The target is a phospholipid transport system substrate-binding protein from Nevskiaceae.

Target sequence: MLGLKTISRYALTALALLGFALAAQAAPSPDEVVKSTSSALQADIRQNIKKYQADKSAFYAMVNDRGSSAFDTAYITKVILGTHLKEASPEQLKQFEVAFKDMLIHNYADTLLQYYDSVDIEVKPARPEADGKRASVDAVIARKDGKPPIPLTFSMRNSDGNWKVWDIKAENISIVLNFRTQMDAEIKASNLASVIERLQSGKLDVKNEAAAAGSK

Starting minibinder, the first template: SIISALNRVLYNLIQVIMDPDDDSYPRLARALRRAMRQTRNPAVRRQLRRQLRAVQRRHRRFQRAERRR

Co-folded model of the target and the binder:
Amino acid sequence: MLGLKTISRYALTALALLGFALAAQAAPSPDEVVKSTSSALQADIRQNIKKYQADKSAFYAMVNDRGSSAFDTAYITKVILGTHLKEASPEQLKQFEVAFKDMLIHNYADTLLQYYDSVDIEVKPARPEADGKRASVDAVIARKDGKPPIPLTFSMRNSDGNWKVWDIKAENISIVLNFRTQMDAEIKASNLASVIERLQSGKLDVKNEAAAAGSK
Amino acid sequence: SIISALNRVLYNLIQVIMDPDDDSYPRLARALRRAMRQTRNPAVRRQLRRQLRAVQRRHRRFQRAERRR
Repeated sequence: MLGLKTISRYALTALALLGFALAAQAAPSPDEVVKSTSSALQADIRQNIKKYQADKSAFYAMVNDRGSSAFDTAYITKVILGTHLKEASPEQLKQFEVAFKDMLIHNYADTLLQYYDSVDIEVKPARPEADGKRASVDAVIARKDGKPPIPLTFSMRNSDGNWKVWDIKAENISIVLNFRTQMDAEIKASNLASVIERLQSGKLDVKNEAAAAGSK
Repeated sequence: SIISALNRVLYNLIQVIMDPDDDSYPRLARALRRAMRQTRNPAVRRQLRRQLRAVQRRHRRFQRAERRR
């Protein structure tokens, strides 16, 4: 039965070669990380929109999983803490990282759910920096309604062979560096332990304050 | 407070990214002006001023493109 066994042998050989090629690669390029993450996120929402509208927990878990693969949250934490990094214990660094990530998801993930089908992201080839460990990825938010596109820049860092996002800039405004300025002010007005506690309890919930301001 | 003002900047920035219109750009500009008034740090104020000018330029380009549609 040459036909059945022939197809099976070719399929096994192709899977083995694909698996070997994937295992041999160091990592996708920085622009491939941005494109694959955004495309996969958008496709997942599109395929599961009714589920996520009925169960926000499932949506937040999906965003957390994909975001943990694409974002360098340990490095982002160090950038945000800035001059306060020296004062942070390893336990405090981890507590901050977890609390900050959870805050971001709860503050911004609903916006992804609201607009997932209204935009496409067009990703340009990465612009590497001289050290080979950093790169910029320019992208454009293209609107399906014909409105003018919005340029974004992703700041990328190679961490042990993996390219990850550590900042997003739009309209000359850096999201991570904006948070550094906020956290510096919060820590100076109190202390690092108090800021971590308020992040963990949701008392530093930026969505609630910004939403109140926007309604006026 | 400066913290509240910077939170408003990020919120309105996300709104401009995801759904730009003739209301979202002025809201972002107002948030930037508020932050400029509330910071005591001259370097932060200069950065916010640069951001405000960039937002205002982008808003004008957006308006011109909308009229051509």

All structures and binding effects described here are computed predictions, not measurements.

## Design 1

Following Leu10Lys, Ile14Phe, Arg50His and Arg58Lys, the binder is predicted to hold the target less tightly than the template. In binder helix 1, Leu10 rests against target Ile175, Asn178 and Phe179; lysine gives up Ile175 and hydrogen-bonds to Asn178 and Gln182. Phe14 adds target Thr111. In helix 3, His50 hydrogen-bonds to target Asn172, while Lys58 keeps the salt bridge to target Glu171 but loses Pro151. A charge in a partly hydrophobic site may be the cost, though no mutation is isolated.

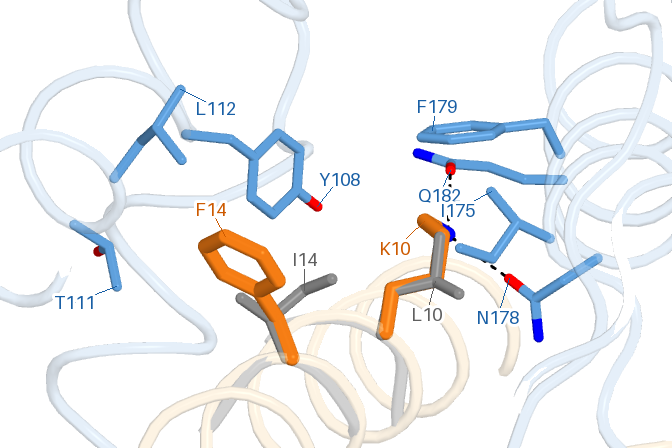
Leu10Lys and Ile14Phe, with old side chains gray, new ones orange, and target residues including Tyr108, Ile175 and Phe179 blue. Dashes in these pictures mark polar contacts in a single prediction; some don't hold up in repeat predictions, and the text doesn't count them.

## Design 2

The Asp19Glu variant seems, in the prediction, to bind less strongly than the template. Asp19, in the loop after helix 1, hydrogen-bonds to target Tyr115 and forms salt bridges with Arg143 and Lys147. Glutamate carries the same charge on a longer arm, but this variant cannot be placed reliably on the target, so contacts offer no explanation.

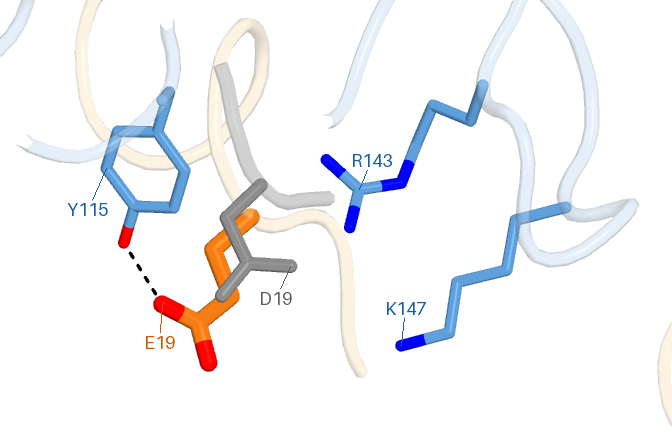
Asp19Glu with target Tyr115, Arg143 and Lys147.

## Design 3

Assessed with Tyr11Leu and Leu28Arg, the binder is predicted to underperform the template. Tyr11 in helix 1 lies against target Ala210 and Ala211, whereas leucine only grazes Tyr108. Leu28 in helix 2 covers target Ile173, whereas arginine finds no lasting partner. The binder shifts, and either loss of nonpolar packing could be responsible.

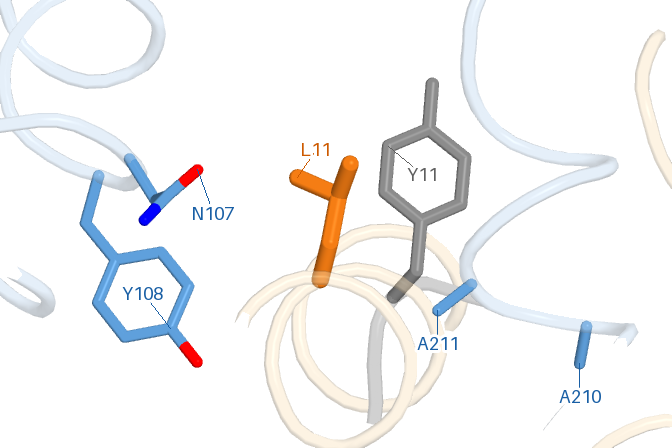
Tyr11Leu with target Tyr108, Ala210 and Ala211.

## Design 4

With Leu10Gln, Asp19Ile, Tyr25Val and Gln51Ile, predicted affinity is diminished versus the template. Gln10 trades packing against target Ile175 for a hydrogen bond to its backbone. Ile19 touches target Thr111 and Tyr115 but cannot make aspartate's salt bridges, and Ile51 in helix 3 loses the hydrogen bond to the backbone of target Asn172. Val25 in helix 2 gives up only faint contacts. The binder also moves, which makes the cause hard to assign.

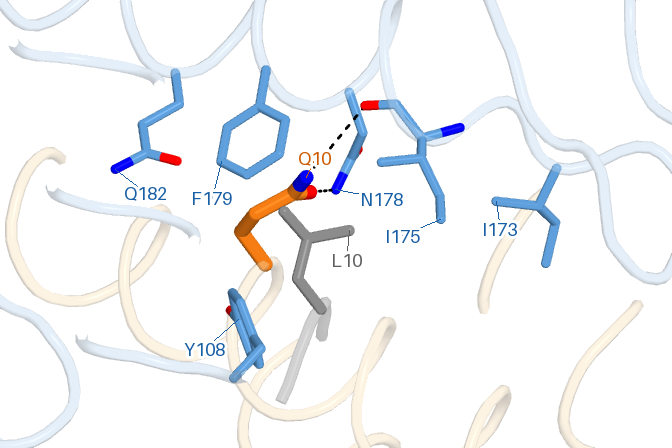
Leu10Gln with target Ile175, Asn178 and Phe179.

## Design 5

For Ile3Tyr, the direction of predicted binding is upward. Near the start of helix 1, Ile3 touches target Ala185 and Glu186. Tyrosine keeps Glu186, reaches Gln182 and Leu204, and hydrogen-bonds to the Leu204 backbone. As the only mutation, it earns the credit, probably because its ring extends the packing and carries a hydroxyl to a backbone partner. This design becomes the template.

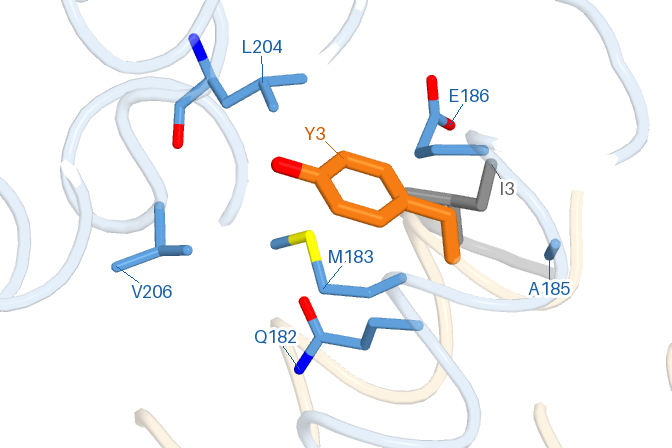
Ile3Tyr with target Gln182, Glu186 and Leu204.

## Design 6

The pair Tyr3Gly and Ser4Arg is worth a look, because it impairs modelled binding. Glycine removes the ring and its hydrogen bond to target Leu204, leaving only glancing contacts. Next door, Arg4 turns serine's hydrogen bond with target Glu209 into a salt bridge. A plausible reading is that this charge pair does not replace what tyrosine supplies.

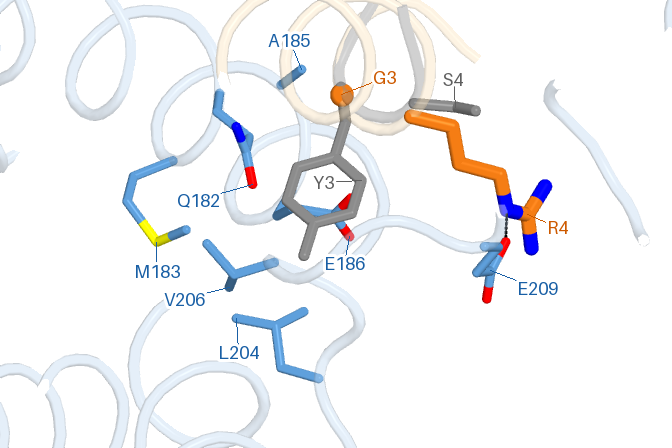
Tyr3Gly and Ser4Arg with target Glu186, Leu204 and Glu209.

## Design 7

Following Tyr3Gln, Ser4Arg, Tyr11Leu and Leu13Phe, the binder is expected to bind less tightly than the template. Gln3 retains only target Glu186, and Arg4 misses target Glu209 this time. Leu11 moves from target Ala210 to Asn107, Tyr108 and Val206, while Phe13 keeps target Ile173 but loses Ala170 and Glu171. The binder repositions, and losses spread along helix 1 may add up.

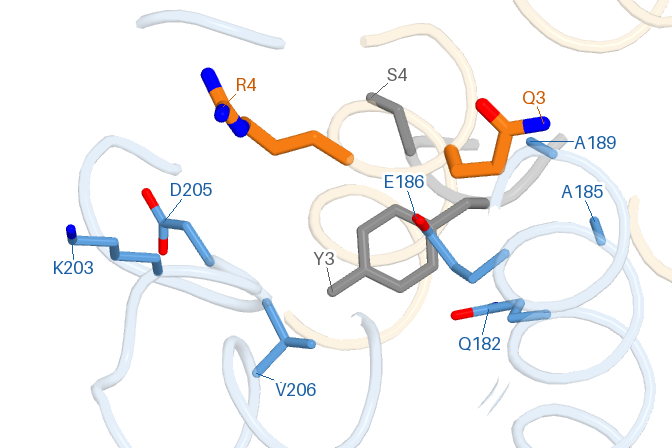
Tyr3Gln and Ser4Arg with target Gln182, Glu186 and Asp205.

## Design 8

It seems from the prediction that the variant with Gln15Phe and Phe62Ala binds far less strongly than the template. Gln15 in helix 1 has no stable target partner, while Phe62 in helix 3 leans on the target loop at Lys147 and Pro148. Removing that ring could loosen helix 3, but no dependable arrangement of the complex emerges, and Phe15 may also contribute.

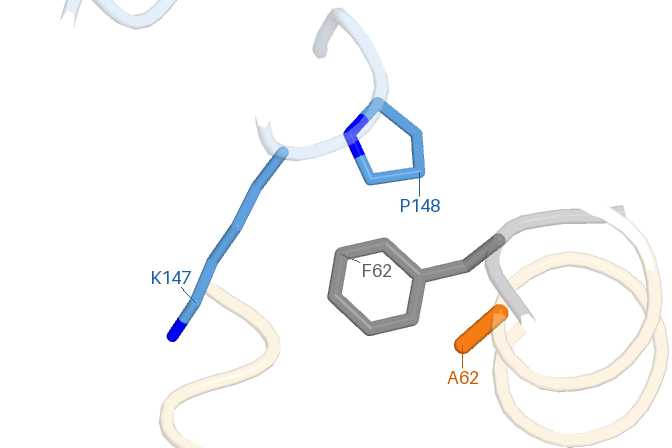
Phe62Ala with target Lys147 and Pro148.

## Design 9

Assessed alone, Leu6Tyr underperforms the template in predicted binding. Leu6 in helix 1 fits against Asn178, Thr181 and Gln182 on a target helix. Tyrosine keeps only Gln182, and the binder shifts, with its Ile17 leaving target Leu152. The ring apparently suits this surface less well than a compact, branched side chain does.

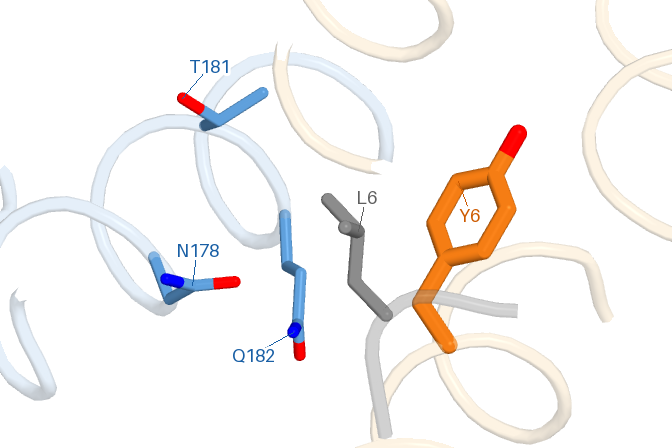
Leu6Tyr with target Asn178, Thr181 and Gln182.

## Design 10

With Pro20Tyr and Arg27Gly, computed affinity falls below the template's. Pro20 in the binder loop nestles against target Arg143 and Ile150 and makes a backbone hydrogen bond to Lys147; tyrosine merely brushes Arg143. Position 27 in helix 2 hardly meets the target either way. The binder moves, and even distant Tyr3 loses its hydrogen bond. Proline may hold the loop in shape, although glycine could also destabilize helix 2.

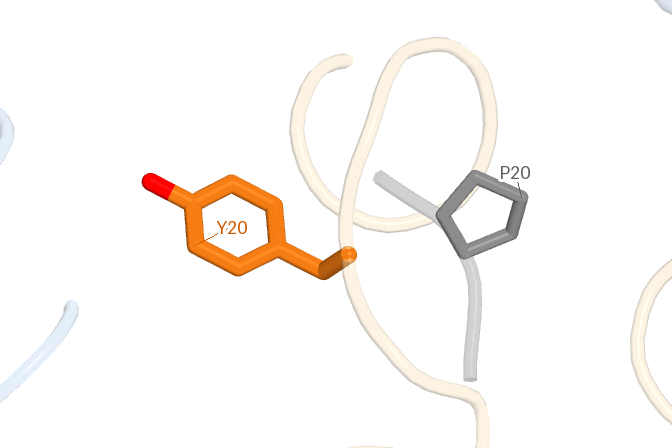
Pro20Tyr, with the old binder superimposed on the new pose.

## Design 11

For Tyr3Gly, Asn7Arg, Ile17Leu and Met18Leu, the direction of predicted binding is steeply upward. In helix 1, Asn7 hydrogen-bonds to target Gln182 and touches Val206. Arginine stretches along Gln182, Leu204 and Val206 and forms salt bridges with Glu186 and Glu209. Leu17 exchanges target Leu152 for Ile150 and gains a backbone hydrogen bond to Arg143, while Leu18 preserves methionine's contacts. As the binder shifts, its Arg8 also pairs with target Glu209.

Arg7 reaches the target residues that Tyr3 vacates, which may explain why Gly3 is affordable here. Its charge suits this acidic patch, but no mutation can be credited alone. All four pass into the new template.

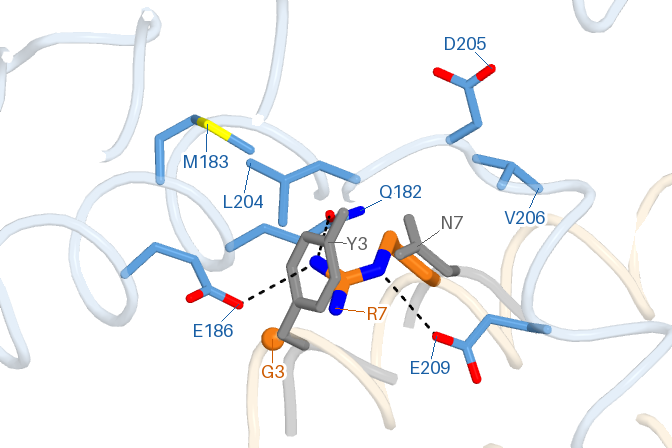
Asn7Arg and Tyr3Gly with target Gln182, Glu186, Leu204 and Glu209.

## Design 12

Ser4Ile with Asp19Glu deserves a look, because it weakens predicted binding. Isoleucine lacks the hydroxyl with which Ser4 can hydrogen-bond to target Glu209, and scarcely reaches that residue. Glu19 keeps the salt bridge to target Lys147 and adds a hydrogen bond to Tyr115. The contacts point toward position 4 as the cost, without proving it.

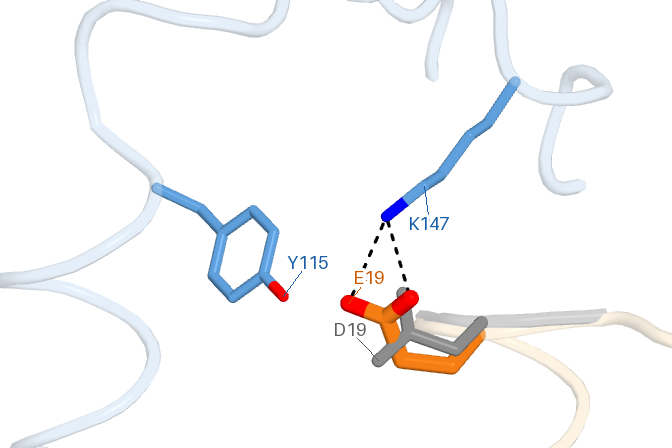
Asp19Glu with target Tyr115 and Lys147.

## Design 13

Following Asp19Glu and Gln51Glu, the binder is predicted to bind more tightly than the template. Glu19 leaves target Lys147 to lie against Tyr115 and hydrogen-bond to it. Glu51 stays on target Ile173 but loses the hydrogen bond to Asn172. Elsewhere, binder Leu10 regains target Ile175, and binder Leu17 reaches target Ile141.

This broader packing may underlie the gain. Since Asp19Glu also appears in designs 2 and 12, its value probably depends on the surrounding sequence. Both mutations join the template.

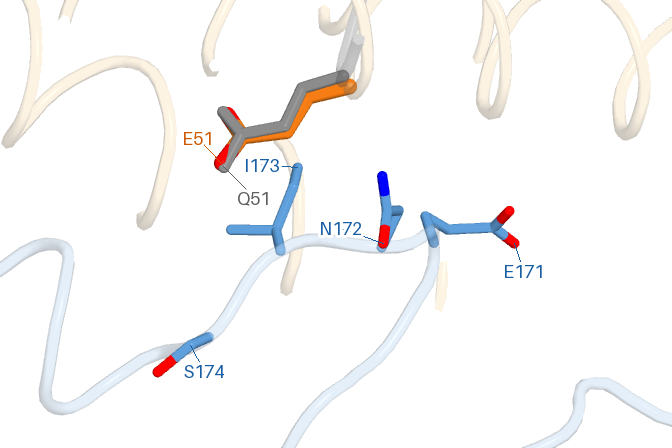
Gln51Glu with target Glu171, Asn172 and Ile173.

## Design 14

The variant with Leu13Tyr, Glu51Phe, Glu66Ala and Arg69Thr appears, as modelled, to bind far less strongly than the template. Tyr13 hydrogen-bonds to target Glu171 but gives up leucine's packing against Ala170 and Glu171. Phe51 leaves target Ile173, Ala66 leaves target Pro148, and terminal Thr69 loses arginine's hydrogen bonds to the backbone of target Asp145 and Gly146. The binder shifts, plausibly because helix 3 and its tail have lost much of their hold.

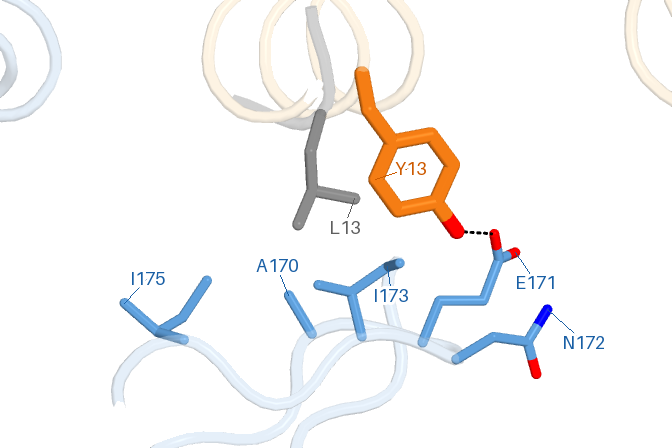
Leu13Tyr with target Ala170, Glu171 and Ile173.

## Design 15

Assessed with Leu6Gln, Arg8Pro, Asp21Gln and Leu32Tyr, the binder falls far short of the template in predicted binding. Gln6 abandons target Asn178, Thr181 and Gln182. Pro8 touches target Val206 but loses the salt bridge to Glu209, and proline, lacking a backbone NH, may distort helix 1. Loop position 21 has little contact to lose, and Tyr32 in helix 2 still meets target Ile173. The binder moves, separating its Arg7 from target Glu186, so the helix 1 mutations are the likelier causes.

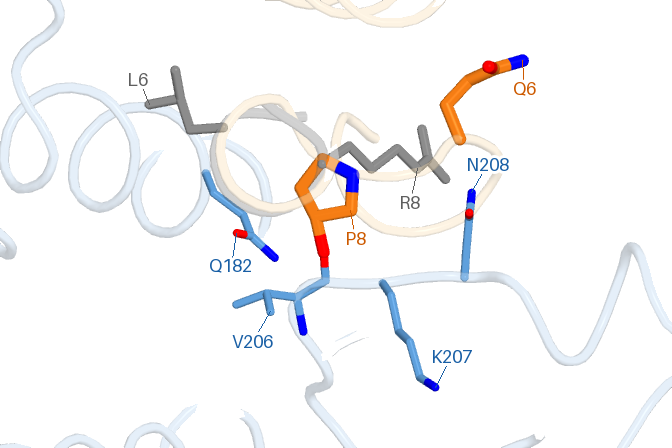
Leu6Gln and Arg8Pro with target Gln182 and Val206, the old binder superimposed on the new pose.

## Design 16

With Leu13Thr, Leu32Phe, Arg58Ser and Ala65Lys, predicted affinity is greatly diminished versus the template. The smaller Thr13 keeps only target Ile173. Ser58 replaces arginine's salt bridge to target Glu171 with a hydrogen bond and no longer reaches Pro151. Phe32 and Lys65 retain their predecessors' partners, but binder Leu28 slips off target Ile173. Thinner coverage of this target loop is a reasonable explanation.

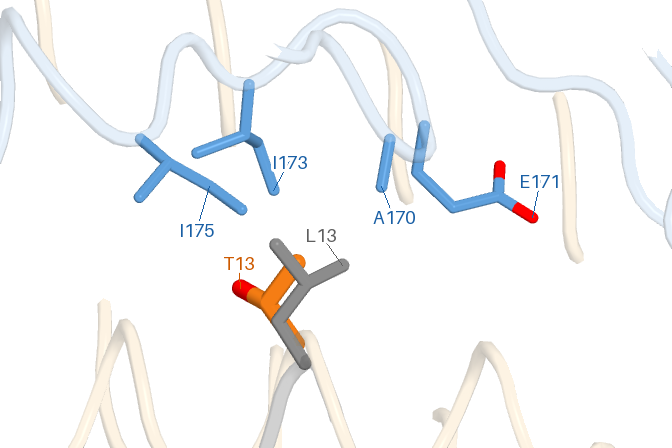
Leu13Thr with target Ala170, Glu171 and Ile173.

## Design 17

For Ser4Arg and Leu13Phe, the direction of predicted binding is downward. Arg4 swaps a hydrogen bond for a salt bridge with target Glu209, and Phe13 keeps all of leucine's partners, so the local contacts do not explain the result. Farther away, binder Leu10 loses target Ile175 and binder Leu17 loses target Ile141, suggesting that the larger side chains disturb neighbouring packing.

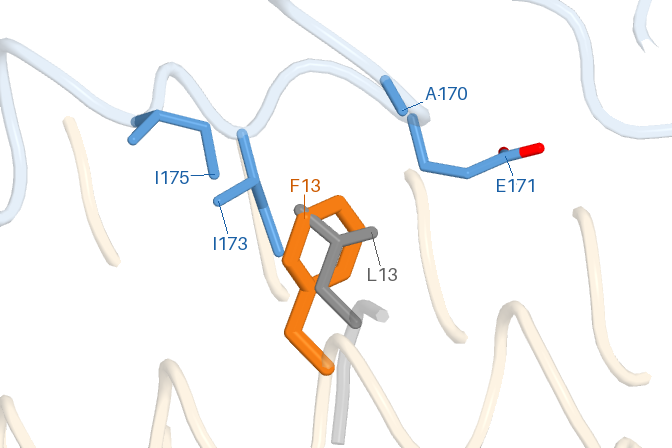
Leu13Phe with target Ala170, Glu171, Ile173 and Ile175.

## What the target wants

Design 13 is the best overall, with far better predicted binding than the start and a confidently modelled interface. It carries Ile3Gly, Asn7Arg, Ile17Leu, Met18Leu, Asp19Glu and Gln51Glu.

Final sequence: SIGSALRRVLYNLIQVLLEPDDDSYPRLARALRRAMRQTRNPAVRRQLRRELRAVQRRHRRFQRAERRR

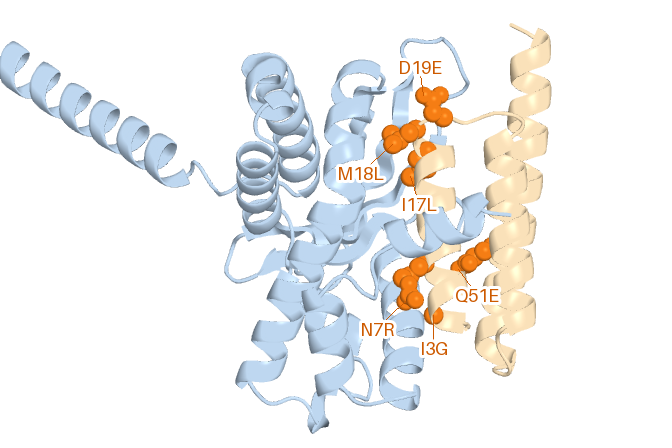
The final complex, with the target pale blue, the binder pale orange, and side chains that differ from the start as orange spheres.

The predictions favor a largely aliphatic face on binder helix 1. Leu6 and Leu10 cover the target helix from Ile175 to Gln182, Leu13 meets the target loop around Ala170, and Ile14, Leu17 and Leu18 extend to target Tyr108, Ile150 and Tyr115. Beside this face, they favor long, positive side chains at binder positions 7 and 8 for the patch formed by target Glu186 and Glu209, a small hydrogen-bonding residue at 4, and tyrosine at 11. Tyrosine helps at position 3 when position 7 is asparagine, but the best design does without it.

In the binder loop, the favored combination is an acidic residue at 19, facing target Tyr115, followed by proline. Binder Leu28, Leu32 and Glu51 surround target Ile173, Arg58 pairs with target Glu171, and Phe62 and Arg69 hold the target loop from Asp145 to Pro148.

The predictions disfavor tyrosine at binder position 6. With less certainty, because these mutations come in groups, they also argue against polar residues at 6 or 10, replacing Ser4, Leu13 or Pro20, putting proline inside helix 1, and shortening the side chains at 58, 62 or 69.